Minibinder variants against a Limosilactobacillus NAD(P)-binding domain-containing protein

A tyrosine on the first strand of the target, an NAD(P)-binding domain-containing protein from Limosilactobacillus, marked the binding site, offering both an aromatic ring and a hydroxyl among largely aliphatic neighbours.

Target sequence: MKYMVTGATGHLGQHVVKQLSKLISPDNIRVGVHNPAKASQFKDAGYEIAAIDYYDVAKMTAAFSGIDVVIYIPSITYLVKDRIDEFENSLTAMFKADVHNLVDVSFISAKIALKPSPM

Starting minibinder, 65 residues: MKVIVYVGEPLDDSTQKPYEQKEPVEVSNLEQVAQIAVQGVKDVERLNKKEKDKRFFIKVVVILN

Predicted structure:
């Protein structure tokens, strides 16, 4: 099986790639990054590298080609709408590339549960 | 931080609820979050051995304090 980690250069992404490499050989792991120039450490370690543009579905579809499992780590964008748009575009690309399985990492704030509810 | 893992069916029209909600886990750093996310890969592999034609959706929800 072939695996992809999105957002691989971020703090969580680097930990995910490190943990995954304990189970899966790097030549079966593709790392998704915004800037491939920041990914030389992954290339040197034997990972495949793909550039991810969350607003270019065709390019993402090619980046997901041949992948069986995606571990999706959301971008650190502050706006909820942007996170939703990025995830929807990514999901569309995964379906077009025939990706079978998704491990979706999402973050929610306990502060939302503390806000007063409108009637 | 608390992490809750939902193991569900594929995102097609038949998916209405997760197969399983795992017990919440208290974690203190992103390395522990990563370990849980990678465990989701093992769950996918186990499920694919049983039902290889299905697509599986594992949600790893991180609740920030």
């Amino acid at each position: 099986m072939k695996y992809m980690v999105t957002g691989a250069t971020g703090h969580l992404g680097q930990h995910v790639v490190k943990q995954l490499s304990k189970l899966i050989s790097p030549d079966n792991i593709r790392v998704g990054v915004h800037n491939p120039a920041k990914a030389s450490q992954f290339k040197d370690a034997g990972y495949e590298i793909a550039a991810i543009d969350y607003y270019d579905v065709a390019k993402m579809t090619a980046a997901f080609s041949g992948i069986d499992v995606v571990i999706y780590i959301p971008s650190i964008t502050y706006l909820v709408k942007d996170r939703i748009d990025e995830f929807e575009n990514s999901l569309t690309a995964m379906f077009k590339a025939d990706v079978h399985n998704l491990v979706d990492v999402s973050f929610i704030s306990a502060k939302i549960a503390l806000k007063p509810s409108p009637m | 931080m608390k992490v809750i893992v939902y193991v569900g069916e594929p995102l097609d029209d038949s998916t209405q609820k997760p197969y399983e909600q795992k017990e919440p886990v208290e974690v203190s750093n992103l390395e522990q979050v990563a370990q849980i996310a990678v465990q989701g890969v093992k769950d996918v592999e186990r499920l694919n051995k049983k039902e290889k034609d299905k697509r599986f959706f594992i949600k790893v929800v991180v609740i920030l304090n």

In the starting complex, the binder's first helix ran across the target from His11 to Leu23 and reached that tyrosine, Tyr3. The binder's fourth strand paired with the target backbone from His100 to Ala110. All structures and changes in binding were computed, and none was checked by experiment. Each candidate was compared with the parent sequence, meaning the best design at that point.

1. I58W was predicted to be deleterious. On the binder's fourth strand, Ile58 made backbone hydrogen bonds to target Leu102 and Asp104 and rested against Val103. Tryptophan kept these contacts, but nearby binder Phe56 lost its backbone bond to target Asn101. The indole may have been too bulky to sit comfortably beside the paired strands.

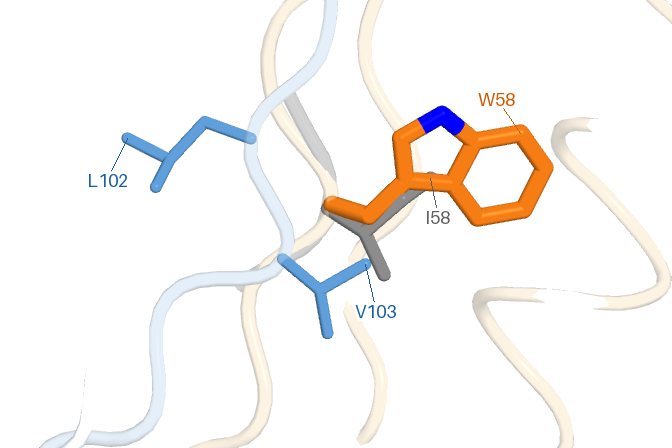
I58W beside target Leu102 and Val103, with the old side chain gray, the new one orange and target residues blue. Only one of the repeated predictions is pictured each time, with dashes for its possible hydrogen bonds; the text counts only contacts that most of the models share.

2. With N48T, predicted affinity rose. Both asparagine and threonine at this helix position only grazed target Met1 and Asn101. Elsewhere, binder Phe57 left target Asp104 and replaced binder Leu11 against target Leu91. These shifts did not clearly explain the gain. N48T was carried forward into the parent sequence.

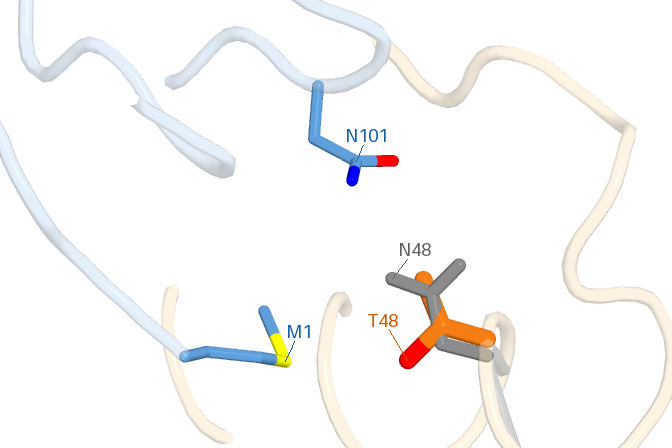
N48T with target Met1 and Asn101.

3. S14G was predicted to be neutral. Ser14, on the binder's second strand, had only brushed target Pro118, and glycine made a similarly faint contact with Phe95. A new salt bridge between binder Lys59 and target Asp104 may have offset packing lost by binder Val38 and Phe57. Serine was retained.

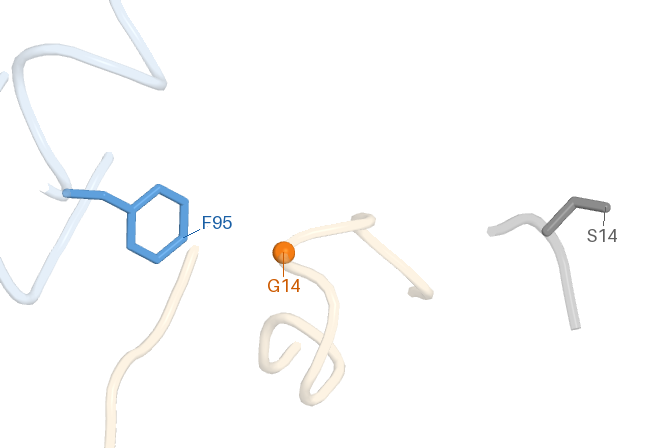
S14G near target Phe95, with the old binder laid onto the new pose.

4. Computed binding went down with E45L and D53K together. On the binder helix, Glu45 had hydrogen-bonded to target Tyr3, whereas leucine lay against Met1. In the binder loop, Lys53 lost the marginal contact that aspartate had with target His100. Removing the tyrosine's polar partner seemed the likelier cause, although neither mutation was tested alone.

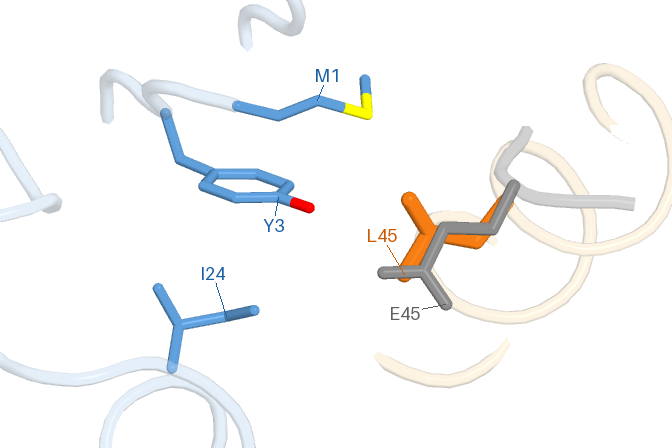
E45L with target Met1, Tyr3 and Ile24.

5. I58Y was expected to reduce affinity sharply. Tyrosine preserved the backbone bonds to target Leu102 and Asp104 and the packing against Val103, while binder Phe57 lost target Leu91. So small a change in contacts did not account for the size of the drop. Together with I58W, it suggested that this strand position tolerated aromatic bulk poorly.

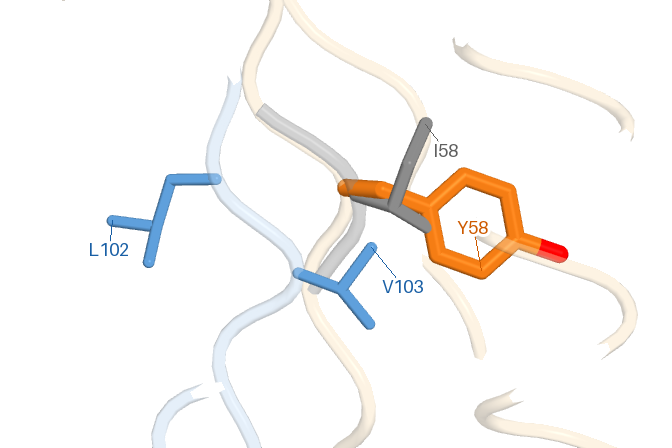
I58Y beside target Leu102 and Val103.

6. The candidate combining E31A and V33I showed a fall in predicted affinity. On the binder helix, Ala31 still touched target His15 and added a backbone hydrogen bond to Gln19, while Ile33 met target Leu12 as valine had. Binder Gln35 lost its packing against target Gln19. The helix may have seated less well, but either mutation could have been responsible.

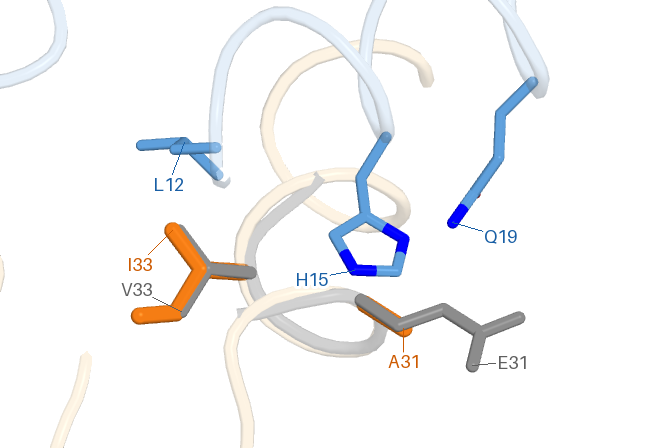
E31A and V33I with target Leu12, His15 and Gln19.

7. Pairing E45R with V62I was predicted to be deleterious. Binder Arg45 gave up the hydrogen bond to target Tyr3 and leaned on Leu23 instead. On the fourth strand, Ile62 kept valine's backbone bonds to target Ser106 and Ile108 and its contact with Phe107. The contacts pointed to the charge reversal and lost bond at position 45, without excluding a cost from the larger isoleucine.

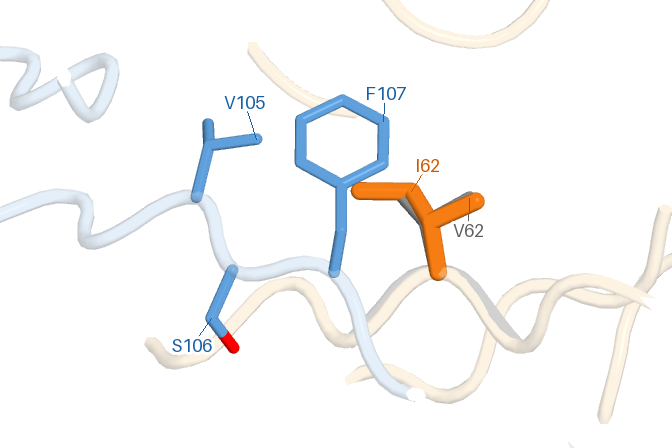
V62I with target Val105, Ser106 and Phe107.

8. Predicted affinity fell with E45Y alone. The new ring scarcely reached target Met1 and Tyr3, and the hydrogen bond to Tyr3 disappeared, as did the bond from binder Arg55 to the backbone of target Val99. Leucine, arginine and tyrosine had all failed to replace glutamate's bond, suggesting that a carboxylate suited the target hydroxyl.

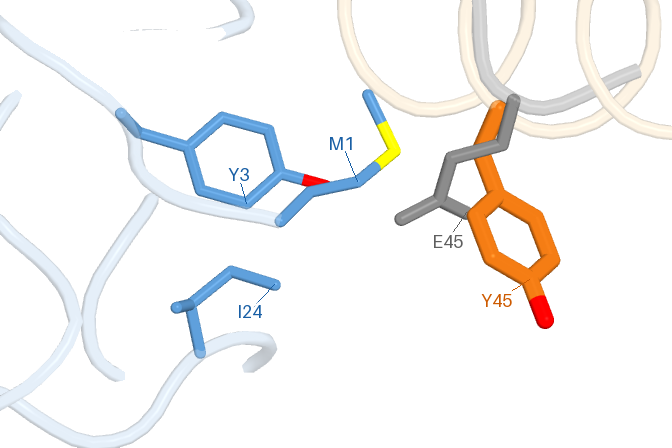
E45Y with target Met1, Tyr3 and Ile24.

9. With E31L and R55Y, computed binding went down steeply. Binder Leu31 kept contact with target His15 and added Gln19. On the fourth strand, Arg55 had formed a salt bridge with target Asp98 and a hydrogen bond to the Val99 backbone. Tyrosine made neither, lying against target His100 and Asn101. Losing these polar links was a plausible cause, though this candidate could not separate the mutations.

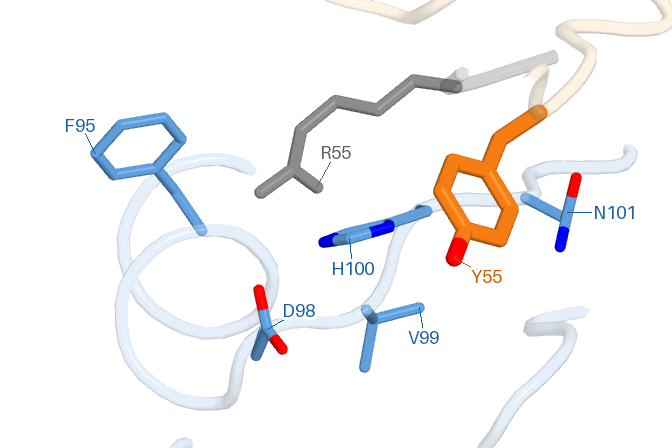
R55Y with target Phe95, Asp98, Val99, His100 and Asn101.

10. K54M with K59R was expected to reduce affinity. In the binder loop, methionine lost lysine's light contacts with target His100 and Asn101. On the fourth strand, Lys59 had lain against target Met119 and bonded to its backbone, whereas arginine bonded to the Ser117 backbone. The cost could have come from either the lost loop charge or the altered hold on the target's tail.

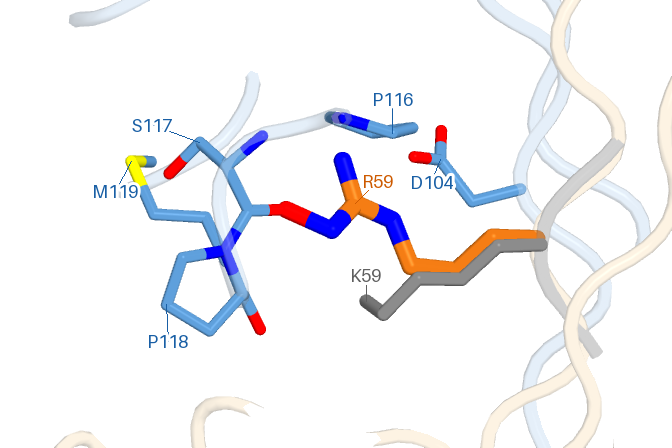
K59R with target Asp104 and Pro116 through Met119.

11. K59T left predicted affinity about the same. The shorter threonine lost the packing and hydrogen bond with target Met119 and only skimmed Asp104. Those contacts therefore appeared to be worth little, as is often true at a chain terminus. The parent sequence kept Lys59.

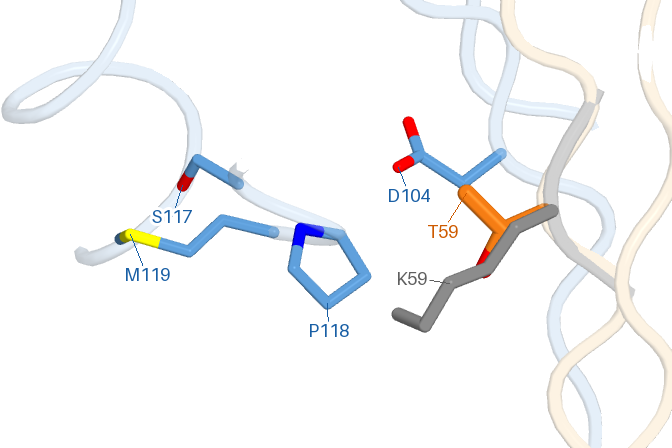
K59T with target Asp104, Ser117, Pro118 and Met119.

12. P10L and I58A together were expected to enhance affinity greatly. On the binder's first strand, Pro10 had no stable target contact, but leucine packed against the hydrophobic Phe95 and Leu102 of the target. Binder Ala58 gave up packing with target Val103 while keeping the backbone bonds to Leu102 and Asp104. Binder Gln16 and Glu31 gained hydrogen bonds to target Asp104 and Gln19, respectively, and binder Val41 reached target Val69. Leucine may have buried more nonpolar surface while alanine relieved crowding, consistent with the aromatic variants at position 58, but their shares were unresolved. Both joined N48T in the parent sequence.

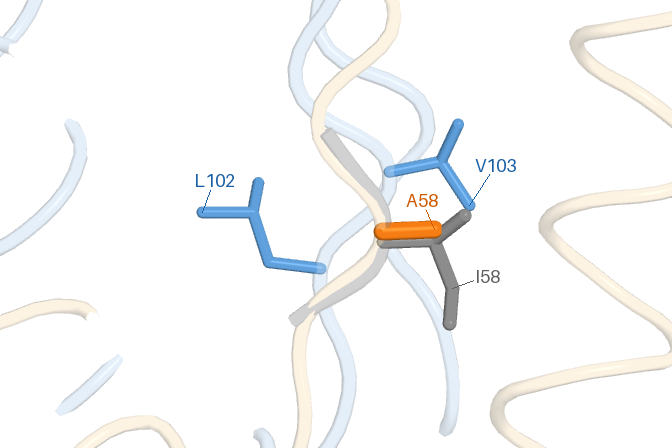
I58A beside target Leu102 and Val103.

13. Computed binding held steady with L30S and L64I. On the binder helix, Ser30 lost target His11 but still touched Leu12. On the fourth strand, Ile64 reproduced leucine's packing with target Phe107 and its backbone bonds to Ile108 and Ala110. Both positions lay toward the edge of the interface, which may explain the tolerance. Neither mutation was kept.

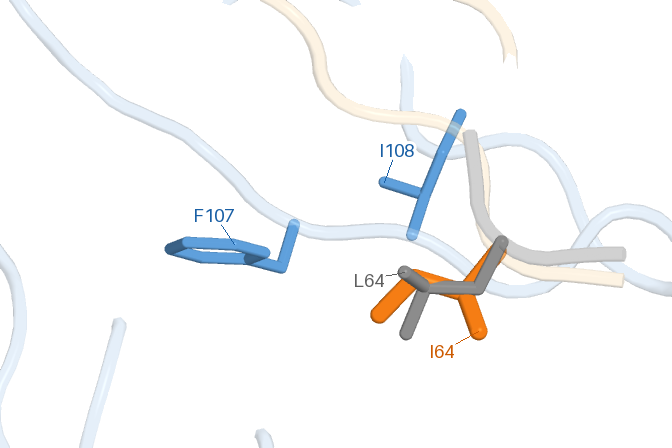
L64I with target Phe107 and Ile108.

14. For R55Q plus F57L, predicted affinity fell. Binder Gln55 stayed against target Phe95 and His100 and gained a bond to the Val99 backbone, but lost the salt bridge to Asp98. Binder Leu57 packed more fully against target Leu102 than phenylalanine had, while binder Gln16 lost its bond to target Asp104. The new contacts apparently did not make up for the lost ones, though F57L may have carried its own cost.

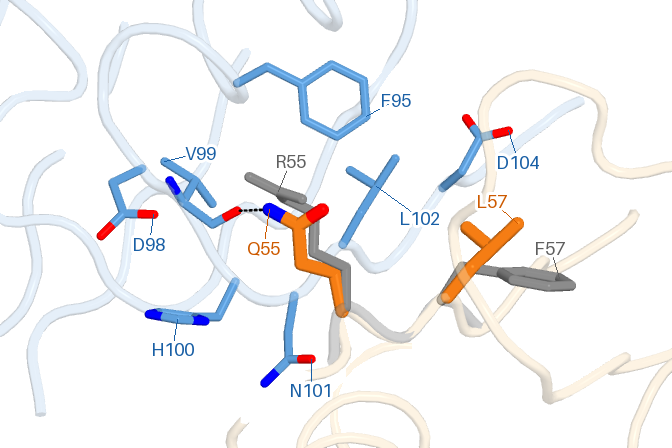
R55Q and F57L with target residues including Phe95, Asp98, His100 and Leu102.

15. F56H was predicted to have a neutral effect. Histidine maintained the binder strand's backbone bonds to target His100 and Leu102, suggesting that this position worked mainly through its main chain. Binder Lys52 and Lys54 lost backbone bonds to target His100, and binder Thr48 traded packing for a hydrogen bond with target Asn101. Phenylalanine stayed in the parent sequence.

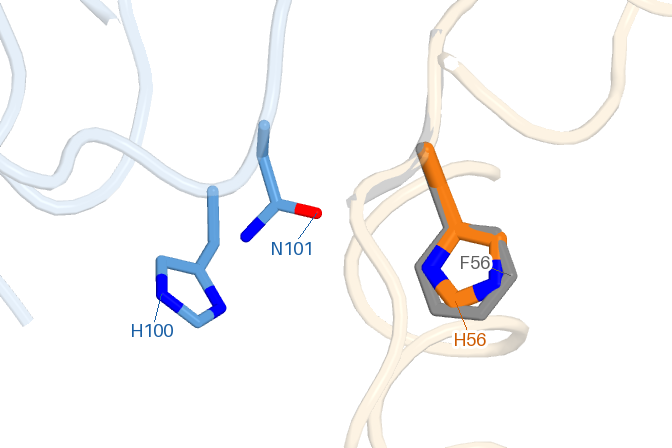
F56H with target His100 and Asn101.

16. On its own, E31L left computed binding essentially unchanged. Glutamate had touched target His15 and hydrogen-bonded to Gln19, whereas leucine simply packed against Gln19, apparently an even trade. This implicated R55Y in the steep drop of candidate 9, with the caveat that the parent sequence had since changed. Glu31 was retained.

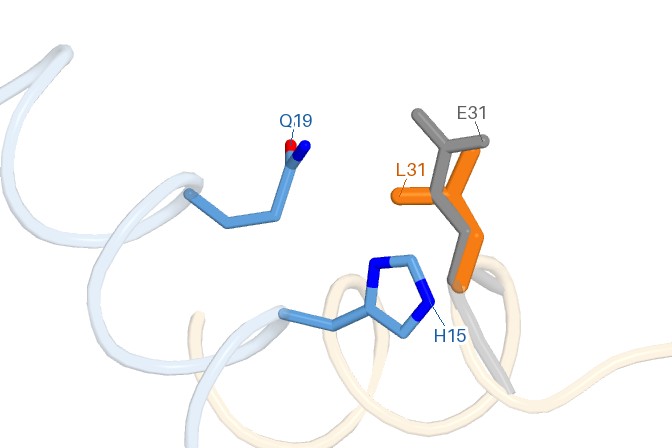
E31L with target His15 and Gln19.

17. The combination of K54N and R55V was predicted to be deleterious. Binder Asn54 kept the loop's backbone bond to target His100. Binder Val55 still met target Phe95 and His100 but could not pair with Asp98, and binder Gln16 lost its bond to target Asp104. Every candidate lacking Arg55 had lost the salt bridge and ranked lower, which supported a role for the charge, although each carried another mutation.

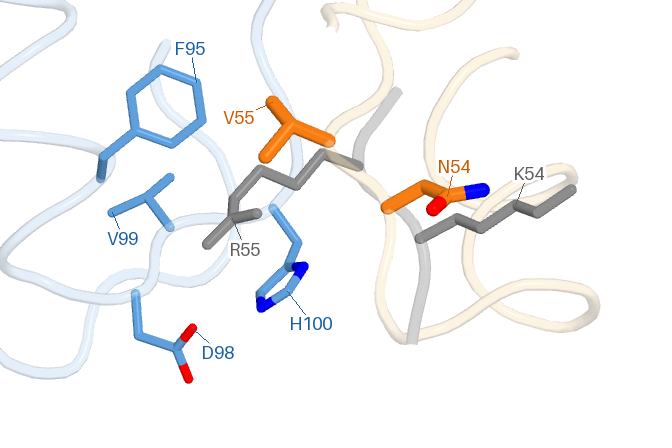
K54N and R55V with target Phe95, Asp98, Val99 and His100.

The best design overall was candidate 12, carrying P10L, N48T and I58A. Its predicted affinity was far above that of the start, and its interface was modelled with confidence.

Final sequence: MKVIVYVGELLDDSTQKPYEQKEPVEVSNLEQVAQIAVQGVKDVERLTKKEKDKRFFAKVVVILN

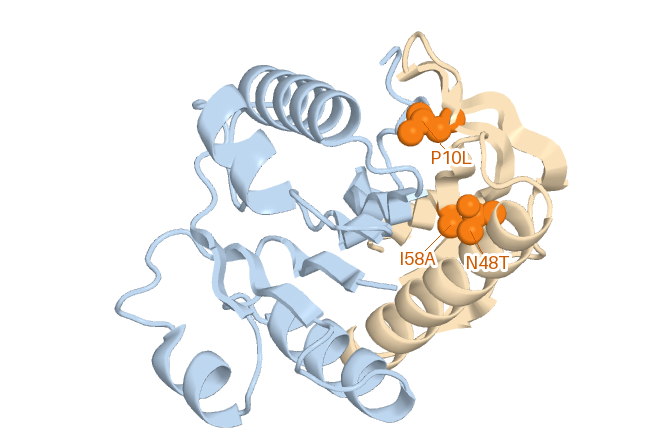
The whole final complex, with the target pale blue, the binder pale orange and side chains that differ from the start as orange spheres.

The predictions favored a binder whose strand paired with the target from His100 to Ala110, through the backbone of binder positions 56, 58, 60, 62 and 64. Aliphatic side chains at binder positions 60 to 64 covered target Val105, Phe107 and Ile108. On the binder helix, Val33, Ala34, Val38 and Val41 covered the nonpolar surface from target Leu12 to Tyr3. The largest predicted gain came from a small alanine at position 58 combined with a leucine at position 10 facing target Phe95 and Leu102. Threonine was preferred to asparagine at position 48, for unclear reasons.

Among polar contacts, the predictions favored glutamate at binder position 45 for target Tyr3 and, on the evidence of paired mutations, arginine at position 55 for target Asp98. They argued against aromatic bulk at position 58 and against removing either charge. Binder positions 14, 30, 31, 56, 59 and 64 each accepted a substitution with little predicted effect and appeared to offer the most freedom.